# Editing a nanobody against MliC

The target is MliC, the membrane-bound lysozyme inhibitor of c-type lysozyme from Roseibium aggregatum.

Target: MEKINPALRQLFAVLGLFVMVTNAAAQSLSMICENPGREYQVTYTLGNREIIVNPDTEQTRYRVLAVEEAEGKLIVAAQTPNGGPAVRVHFRPYRKMEYFVDGQVFQTDGCY

Starting nanobody, numbered sequentially: EVQLVESGGGLVQAGGSLRLSCVASGIILSNNLTAWYRQPPGNERDWVATIYRTTLQYADSVKGRFTVSRDNAKNTLYLQMNSLEPEDTATYYCWDQYPQIWGQGTLVTVSS

A model of the two together, with the target as the first chain:
């Protein structure tokens, strides 16, 4: 399935046949982050453009604002709706979660 | 063992005031980023206000009407709500970024 020629995938998307194929495997990324208070799960849902903390329990939802995806990098900037707390979530090359207030990082949690 | 417990919600007439409290146990609020959120009926949870050390931030919809504060001796976060409008009707939640937990919420109903 994922061995389909890139040009062929593009053709399917152009013709509108691709809508269901965009839901292929790995439509989300997850990692475990920690601070002295607890471990917590961070999930990036690509289709919904969200970062969700502890998706199976109390959930904190951040709407994705920007994604930096270059060779070897995947970094997601997200913010709660209406201008609340923001995060920058690094999946590659190093896993970490940066927390912001007033445009500045005030806490960085390691992830694995 | 970590808990946030909100109180102070109720029914109030438009133009009125309420003060919400969030008592924390199992954590110390004084150096954490803590926030108030609200969930209007049938809607997603929206950010209201943040306090981190001396930094205070507010959603545009509540600026000038709501004030967030903290009493460190009582380990308690407050939300003073003035000039209440029917659109402020919601369940109000206390949230602490460290360790990423929510309170159970307190209902505020603003009648016209």
């Amino acid at each position: 399935m994922e061995k389909i020629n890139p040009a062929l995938r593009q053709l399917f998307a152009v013709l509108g046949l691709f809508v269901m194929v965009t839901n292929a495997a790995a439509q989300s990324l997850s990692m475990i982050c920690e601070n002295p208070g607890r471990e917590y799960q961070v999930t990036y849902t690509l289709g919904n453009r969200e970062i969700i903390v502890n998706p199976d329990t109390e959930q904190t939802r951040y709407r994705v604002l920007a994604v930096e995806e270059a060779e070897g990098k995947l970094i997601v900037a997200a913010q709660t709706p209406n201008g609340g707390p923001a995060v920058r979530v690094h999946f590659r090359p190093y896993r970490k979660m940066e927390y912001f207030v007033d445009g500045q990082v005030f806490q960085t949690d390691g992830c694995y | 063992e970590v808990q946030l417990v909100e109180s102070g919600g109720g029914l109030v007439q438009a133009g009125g005031s309420l003060r919400l409290s969030c008592v924390a146990s199992g954590i110390i609020l004084s150096n954490n980023l803590t926030a108030w959120y609200r969930q209007p009926p049938g809607n997603e949870r929206d950010w209201v206000a943040t306090i981190y050390r001396t930094t205070l931030q507010y959603a545009d919809s509540v600026k000038g009407r709501f004030t967030v504060s903290r009493d460190n001796a009582k380990n308690t976060l407050y939300l003073q709500m003035n000039s209440l409008e029917p659109e402020d009707t919601a369940t109000y939640y206390c949230w602490d970024q460290y360790p990423q937990i929510w309170g159970q919420g307190t209902l505020v109903t603003v009648s016209s």

All structures and binding outcomes here are computed predictions, not measurements.

## Trial 1: Q57K

Binder Gln57, in CDR2, grazes target Val101 and Asp102. Does Q57K raise, lower or preserve predicted binding?

Result: It preserves it. Lys57 forms a salt bridge with Asp102, perhaps gaining only what it costs to strip water from both charges. The starting design remains the reference, the one to beat.

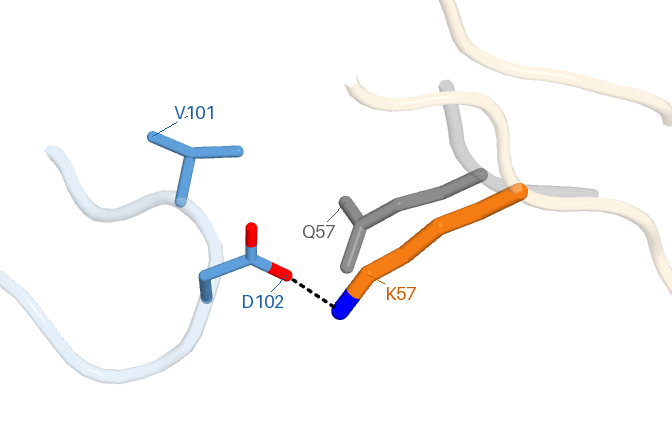
Q57K, with the old side chain gray, the new one orange, and target Val101 and Asp102 blue. Only one of the repeated predictions is pictured each time, with dashes for its possible hydrogen bonds; a bond that most other predictions lack is treated as absent in the text.

## Trial 2: L33T/Y98N/P99E

Binder Leu33, in CDR1, rests on target Val101 and Phe106. In CDR3, Tyr98 lies against target Asn35, Pro36 and Gln107, and Pro99 against target Gly37 and Arg38. Is L33T/Y98N/P99E expected to bind more tightly?

Result: No, predicted binding is far weaker. Thr33 loses Val101 and Glu99 makes only glancing contact. Asn98 hydrogen-bonds to Asn35 and Gln107, but lost packing may outweigh that.

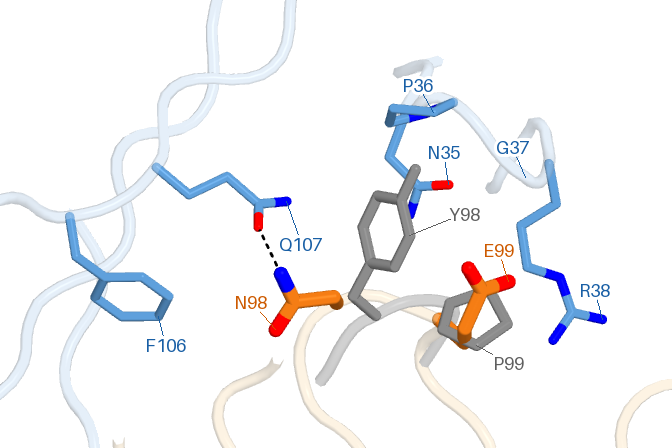
Y98N and P99E beside target Asn35, Gly37, Arg38 and Gln107.

## Trial 3: Q97K

Binder Gln97, in CDR3, sits against target Tyr99 and Phe106. True or false: would Q97K outperform the reference?

Result: False, it is predicted to fall far short. Lys97 gains a salt bridge to target Asp109 but leaves Phe106, and binder Trp102 loses its hydrogen bond to target Thr60. This aromatic patch may suit a charge poorly.

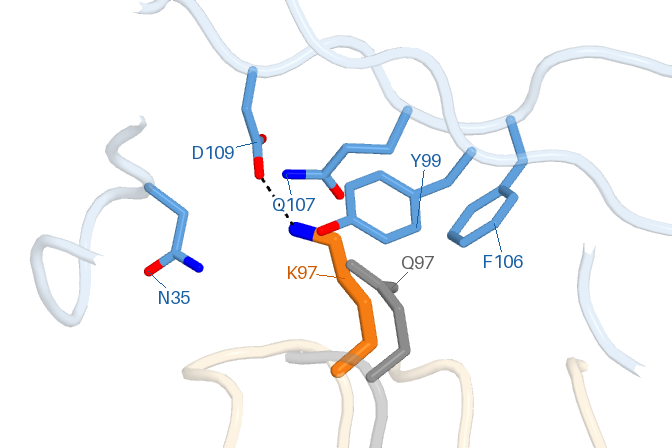
Q97K among target Tyr99, Phe106 and Asp109.

## Trial 4: Y52F/Y98L/I101N

Binder Tyr52, in CDR2, covers target Val101 and Phe106. In CDR3, Tyr98 meets target Asn35, and Ile101 brushes target Arg38 and Glu58. Is Y52F/Y98L/I101N predicted to bind more strongly?

Result: No, much more weakly. The modelled complex is too uncertain for contacts to explain why.

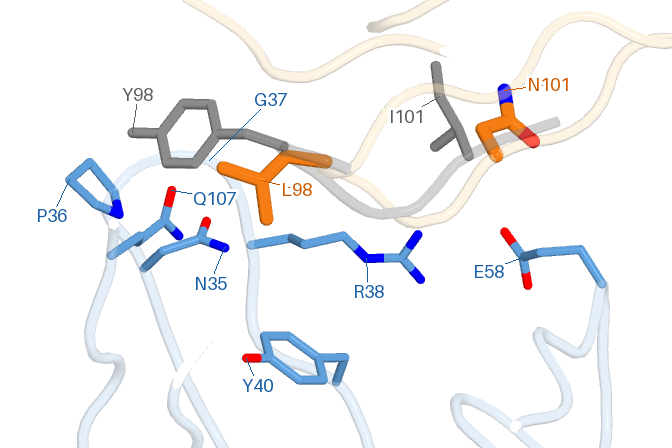
Y98L and I101N overlaid on the reference pose, near target Asn35, Arg38 and Glu58.

## Trial 5: T50D/T55A/Y98L

In the binder's CDR2, Thr50 skims target Pro85, and Thr55 skims target Val101 and Asp102. Both change along with binder Tyr98. What does T50D/T55A/Y98L do to predicted binding?

Result: It lowers it sharply, and no reliable pose emerges. Aspartate near nonpolar Pro85 could be costly, but no edit is isolated.

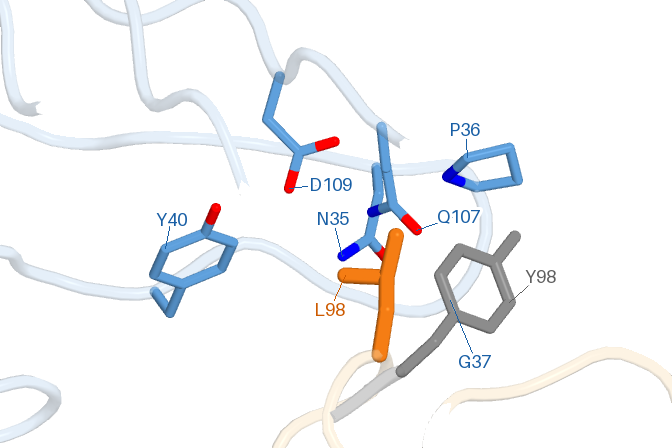
Y98L overlaid on the reference pose, near target Asn35, Pro36 and Gln107.

## Trial 6: T50L/Y52D/Y98A

Binder Thr50 changes again, with Tyr52 on target Val101 and Phe106 and Tyr98 beside target Pro36. Should T50L/Y52D/Y98A bind more tightly?

Result: No, computed binding is much weaker, and the binder's placement is uncertain. Removing two rings plausibly sacrifices too much packing.

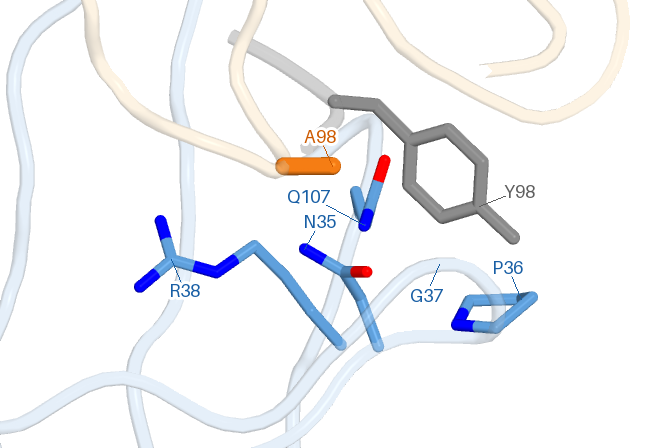
Y98A beside target Asn35, Pro36 and Gln107.

## Trial 7: P99G

Binder Pro99 leans on target Gly37 and Arg38. True or false: would P99G beat the reference?

Result: True, it is predicted to bind better and becomes the reference. Gly99 makes a backbone hydrogen bond to Arg38, and binder Tyr98 gains one to target Asn35, although binder Gln100 loses its bond to target Tyr62. Proline is rigid and lacks an amide hydrogen, so glycine probably helps the backbone settle against the target.

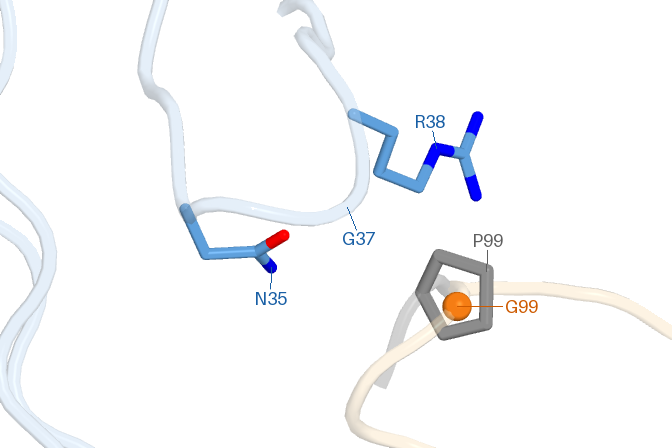
P99G beside target Asn35, Gly37 and Arg38.

## Trial 8: L33I/Q97V/G99D

Binder Leu33 and Gln97 share target Phe106, while Gly99 bonds to target Arg38. Is L33I/Q97V/G99D predicted to bind more strongly?

Result: No, far more weakly. All three positions keep their partners, though binder Tyr98 loses a hydrogen bond to the backbone of target Gly37. The contacts hardly explain so large a drop.

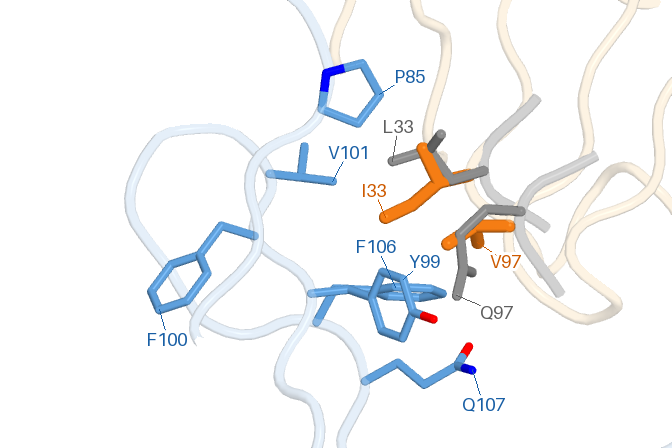
L33I and Q97V around target Tyr99, Val101 and Phe106.

## Trial 9: L33K/Y98F/I101H

Binder Leu33 touches target Val101 and Phe106, Tyr98 bonds to target Asn35 and Gly37, and Ile101 grazes target Arg38. Does L33K/Y98F/I101H raise, lower or preserve predicted binding?

Result: It lowers it greatly, leaving no trustworthy pose. A charge on the nonpolar patch and the missing tyrosine hydroxyl are both possible causes.

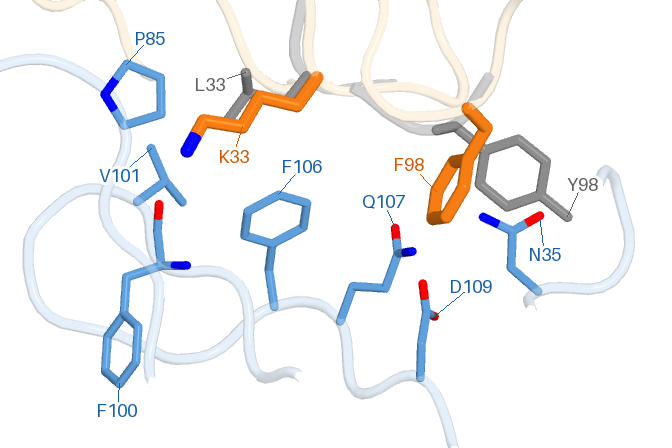
Y98F and L33K overlaid on the reference pose, near target Asn35, Val101 and Phe106.

## Trial 10: Q57T/Y98L/G99R

Binder Gln57 brushes target Asp102, while Tyr98 and Gly99 follow the target from Asn35 to Arg38. Is Q57T/Y98L/G99R expected to bind more tightly?

Result: No, predicted binding is essentially unchanged, so the reference stays. Thr57 has no lasting contact, but Leu98 and Arg99 keep the backbone bonds, and Arg99 takes over bonding to target Gly37. Backbone contact may matter more here than side-chain identity.

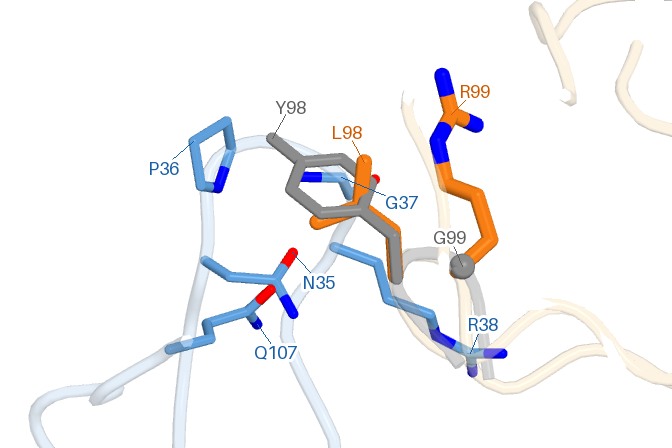
Y98L and G99R along target Asn35, Gly37 and Arg38.

## Trial 11: T50H/Y52L/Q97V

Binder Thr50 skims target Pro85, and Tyr52 and Gln97 both contact target Phe106. True or false: would T50H/Y52L/Q97V outperform the reference?

Result: False, it is predicted to underperform. His50 packs against target Pro85 and Val101, and Leu52 keeps its partners, but Val97 leaves Phe106. Binder Trp95 also loses Pro85, and Gln100 loses target Val53, suggesting a less settled CDR3.

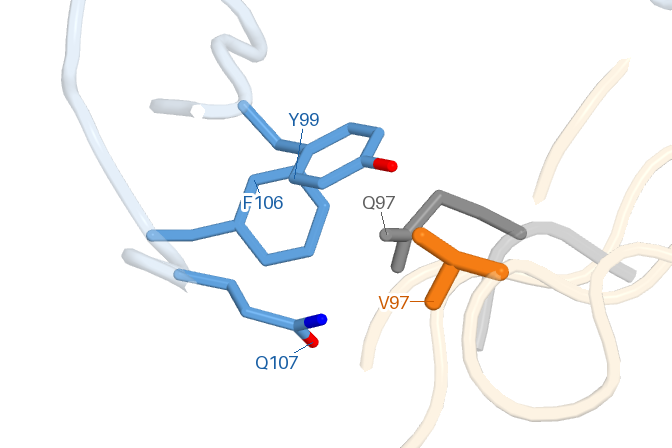
Q97V near target Tyr99, Phe106 and Gln107.

## Trial 12: Q97V

Now binder Gln97, against target Tyr99 and Phe106, changes alone. Is Q97V predicted to bind more strongly?

Result: No, more weakly. Val97 keeps both partners and adds a backbone bond to target Asn35. However, binder Trp95 loses target Pro85, and binder Tyr98 loses its packing on Asn35 and its bond to target Gly37. Branching near the backbone may disturb the loop.

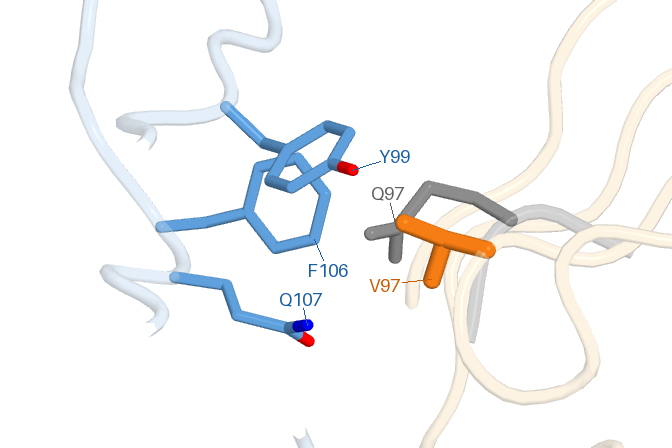
Q97V with target Tyr99, Phe106 and Gln107.

## Trial 13: I28D/L29I/Q57L

Binder Ile28 and Leu29, in CDR1, have no stable contacts, and Gln57 only grazes target Val101 and Asp102. How does I28D/L29I/Q57L change predicted binding?

Result: It raises it, and all three edits join the reference. Leu57 packs against Asp102, while Asp28 and Ile29 remain unengaged and binder Asp46 loses its bond to target Asn82. The added packing may help, but so might indirect effects from CDR1.

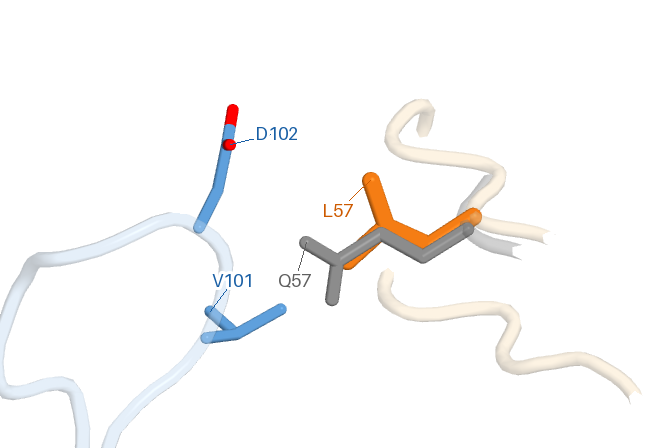
Q57L beside target Val101 and Asp102.

## Trial 14: L33F/L57F/W95Y

Binder Leu33 contacts target Val101 and Phe106, and Leu57 contacts target Asp102. In CDR3, Trp95 spans target Thr60 and Pro85, hydrogen-bonding to the former. Should L33F/L57F/W95Y bind more tightly?

Result: No, modelled binding is weaker. Both phenylalanines add packing, but Tyr95 has no lasting contact, and binder Tyr37 releases target Thr80. Tyrosine may be too small to replace the indole ring.

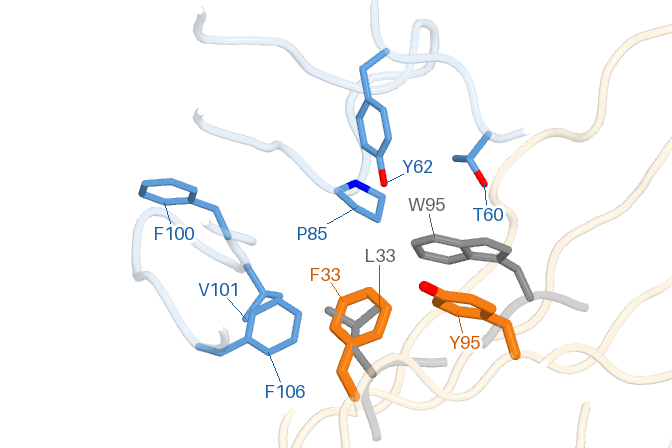
L33F and W95Y near target Thr60, Pro85, Val101 and Phe106.

## Trial 15: T34N/L56I/Q100Y

Binder Thr34 (CDR1) and Leu56 (CDR2) lack stable contacts. Gln100 (CDR3) touches target Tyr40 and Val53 and bonds to target Tyr99. True or false: would T34N/L56I/Q100Y beat the reference?

Result: True, predicted binding improves, and all three edits carry forward. Tyr100 keeps those contacts, adds packing on target Thr60 and Tyr99, and bonds to target Tyr62. Binder Asp46 regains its bond to target Asn82. The ring probably fills this tyrosine-rich site better, though Asn34 and Ile56 could contribute indirectly.

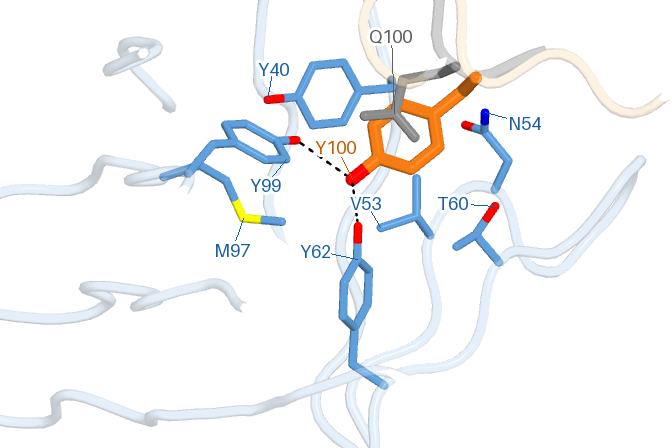
Q100Y among target Tyr40, Val53, Thr60, Tyr62 and Tyr99.

## Trial 16: D28T/L57T/Y100Q

Binder Asp28 is unengaged, Leu57 rests on target Asp102, and Tyr100 sits among the target's tyrosines. Is D28T/L57T/Y100Q predicted to bind more strongly?

Result: No, more weakly. Thr28 stays unengaged and Thr57 keeps Asp102, but Gln100 retains only target Val53 and the bond to target Tyr99. Losing the ring is the likeliest cause.

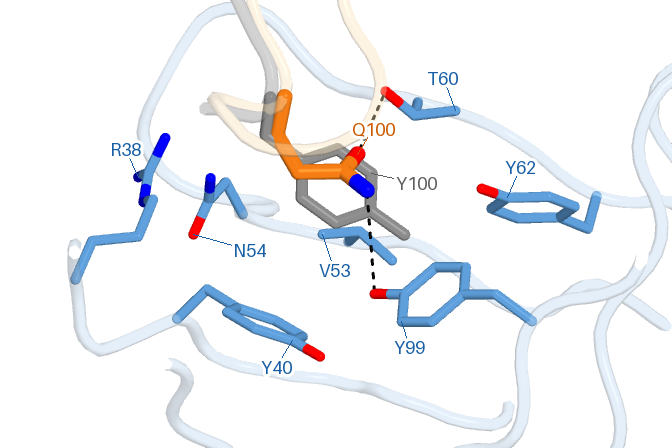
Y100Q among target Tyr40, Val53, Tyr62 and Tyr99.

## Trial 17: Y52L

Binder Tyr52 covers target Val101 and Phe106. Does Y52L alone raise, lower or preserve predicted binding?

Result: It lowers it sharply, with no dependable pose. A broad ring probably suits this patch better. Leucine did keep these contacts in trial 11, so the size of its penalty may depend on its neighbours.

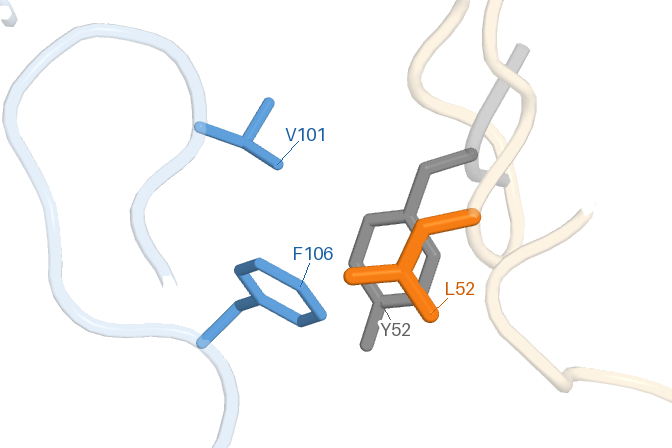
Y52L beside target Val101 and Phe106.

## The design with I28D/L29I/T34N/L56I/Q57L/P99G/Q100Y

The best design, from trial 15, also carries the edits of trials 7 and 13. It is predicted to bind far better than the start, with a confidently modelled interface.

Final sequence: EVQLVESGGGLVQAGGSLRLSCVASGIDISNNLNAWYRQPPGNERDWVATIYRTTILYADSVKGRFTVSRDNAKNTLYLQMNSLEPEDTATYYCWDQYGYIWGQGTLVTVSS

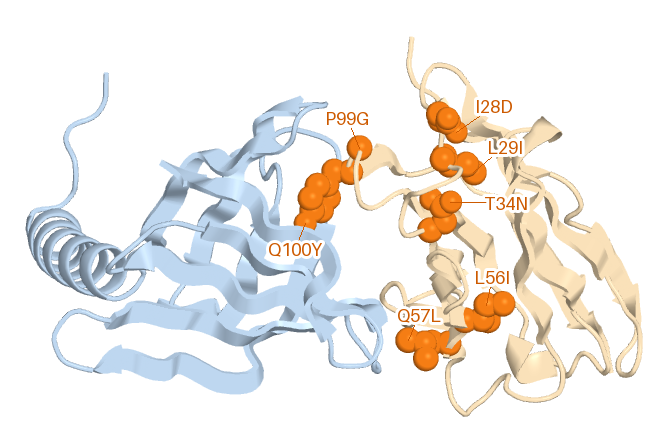
The final complex, with the target pale blue, the binder pale orange, and side chains that differ from the start as orange spheres.

## What MliC wants from a binder

The predictions favor a closely fitted CDR3. Binder Tyr98 and a flexible Gly99 make backbone bonds to target Asn35 and Arg38. Binder Tyr100 offers a ring and a hydroxyl to the target's tyrosine cluster, bulky Trp95 spans target Thr60 and Pro85, and neutral Gln97 lies against target Tyr99 and Phe106.

They also favor nonpolar cover for target Val101 and Phe106, supplied by binder Leu33 and aromatic Tyr52, with Leu57 packing nearby. The binder's framework, never edited, completes the interface through aromatic Tyr37, Trp47 and Trp102 and acidic Glu44 and Asp46.

The clearest edits to avoid are lysine or valine at binder position 97 and leucine at 52. Charges at 33, 50 or 52 and a smaller ring at 95 also look unfavorable, though they appear only in combinations. Neither lysine that adds a salt bridge improves predicted binding, so packing and backbone fit seem the better places to look for gains.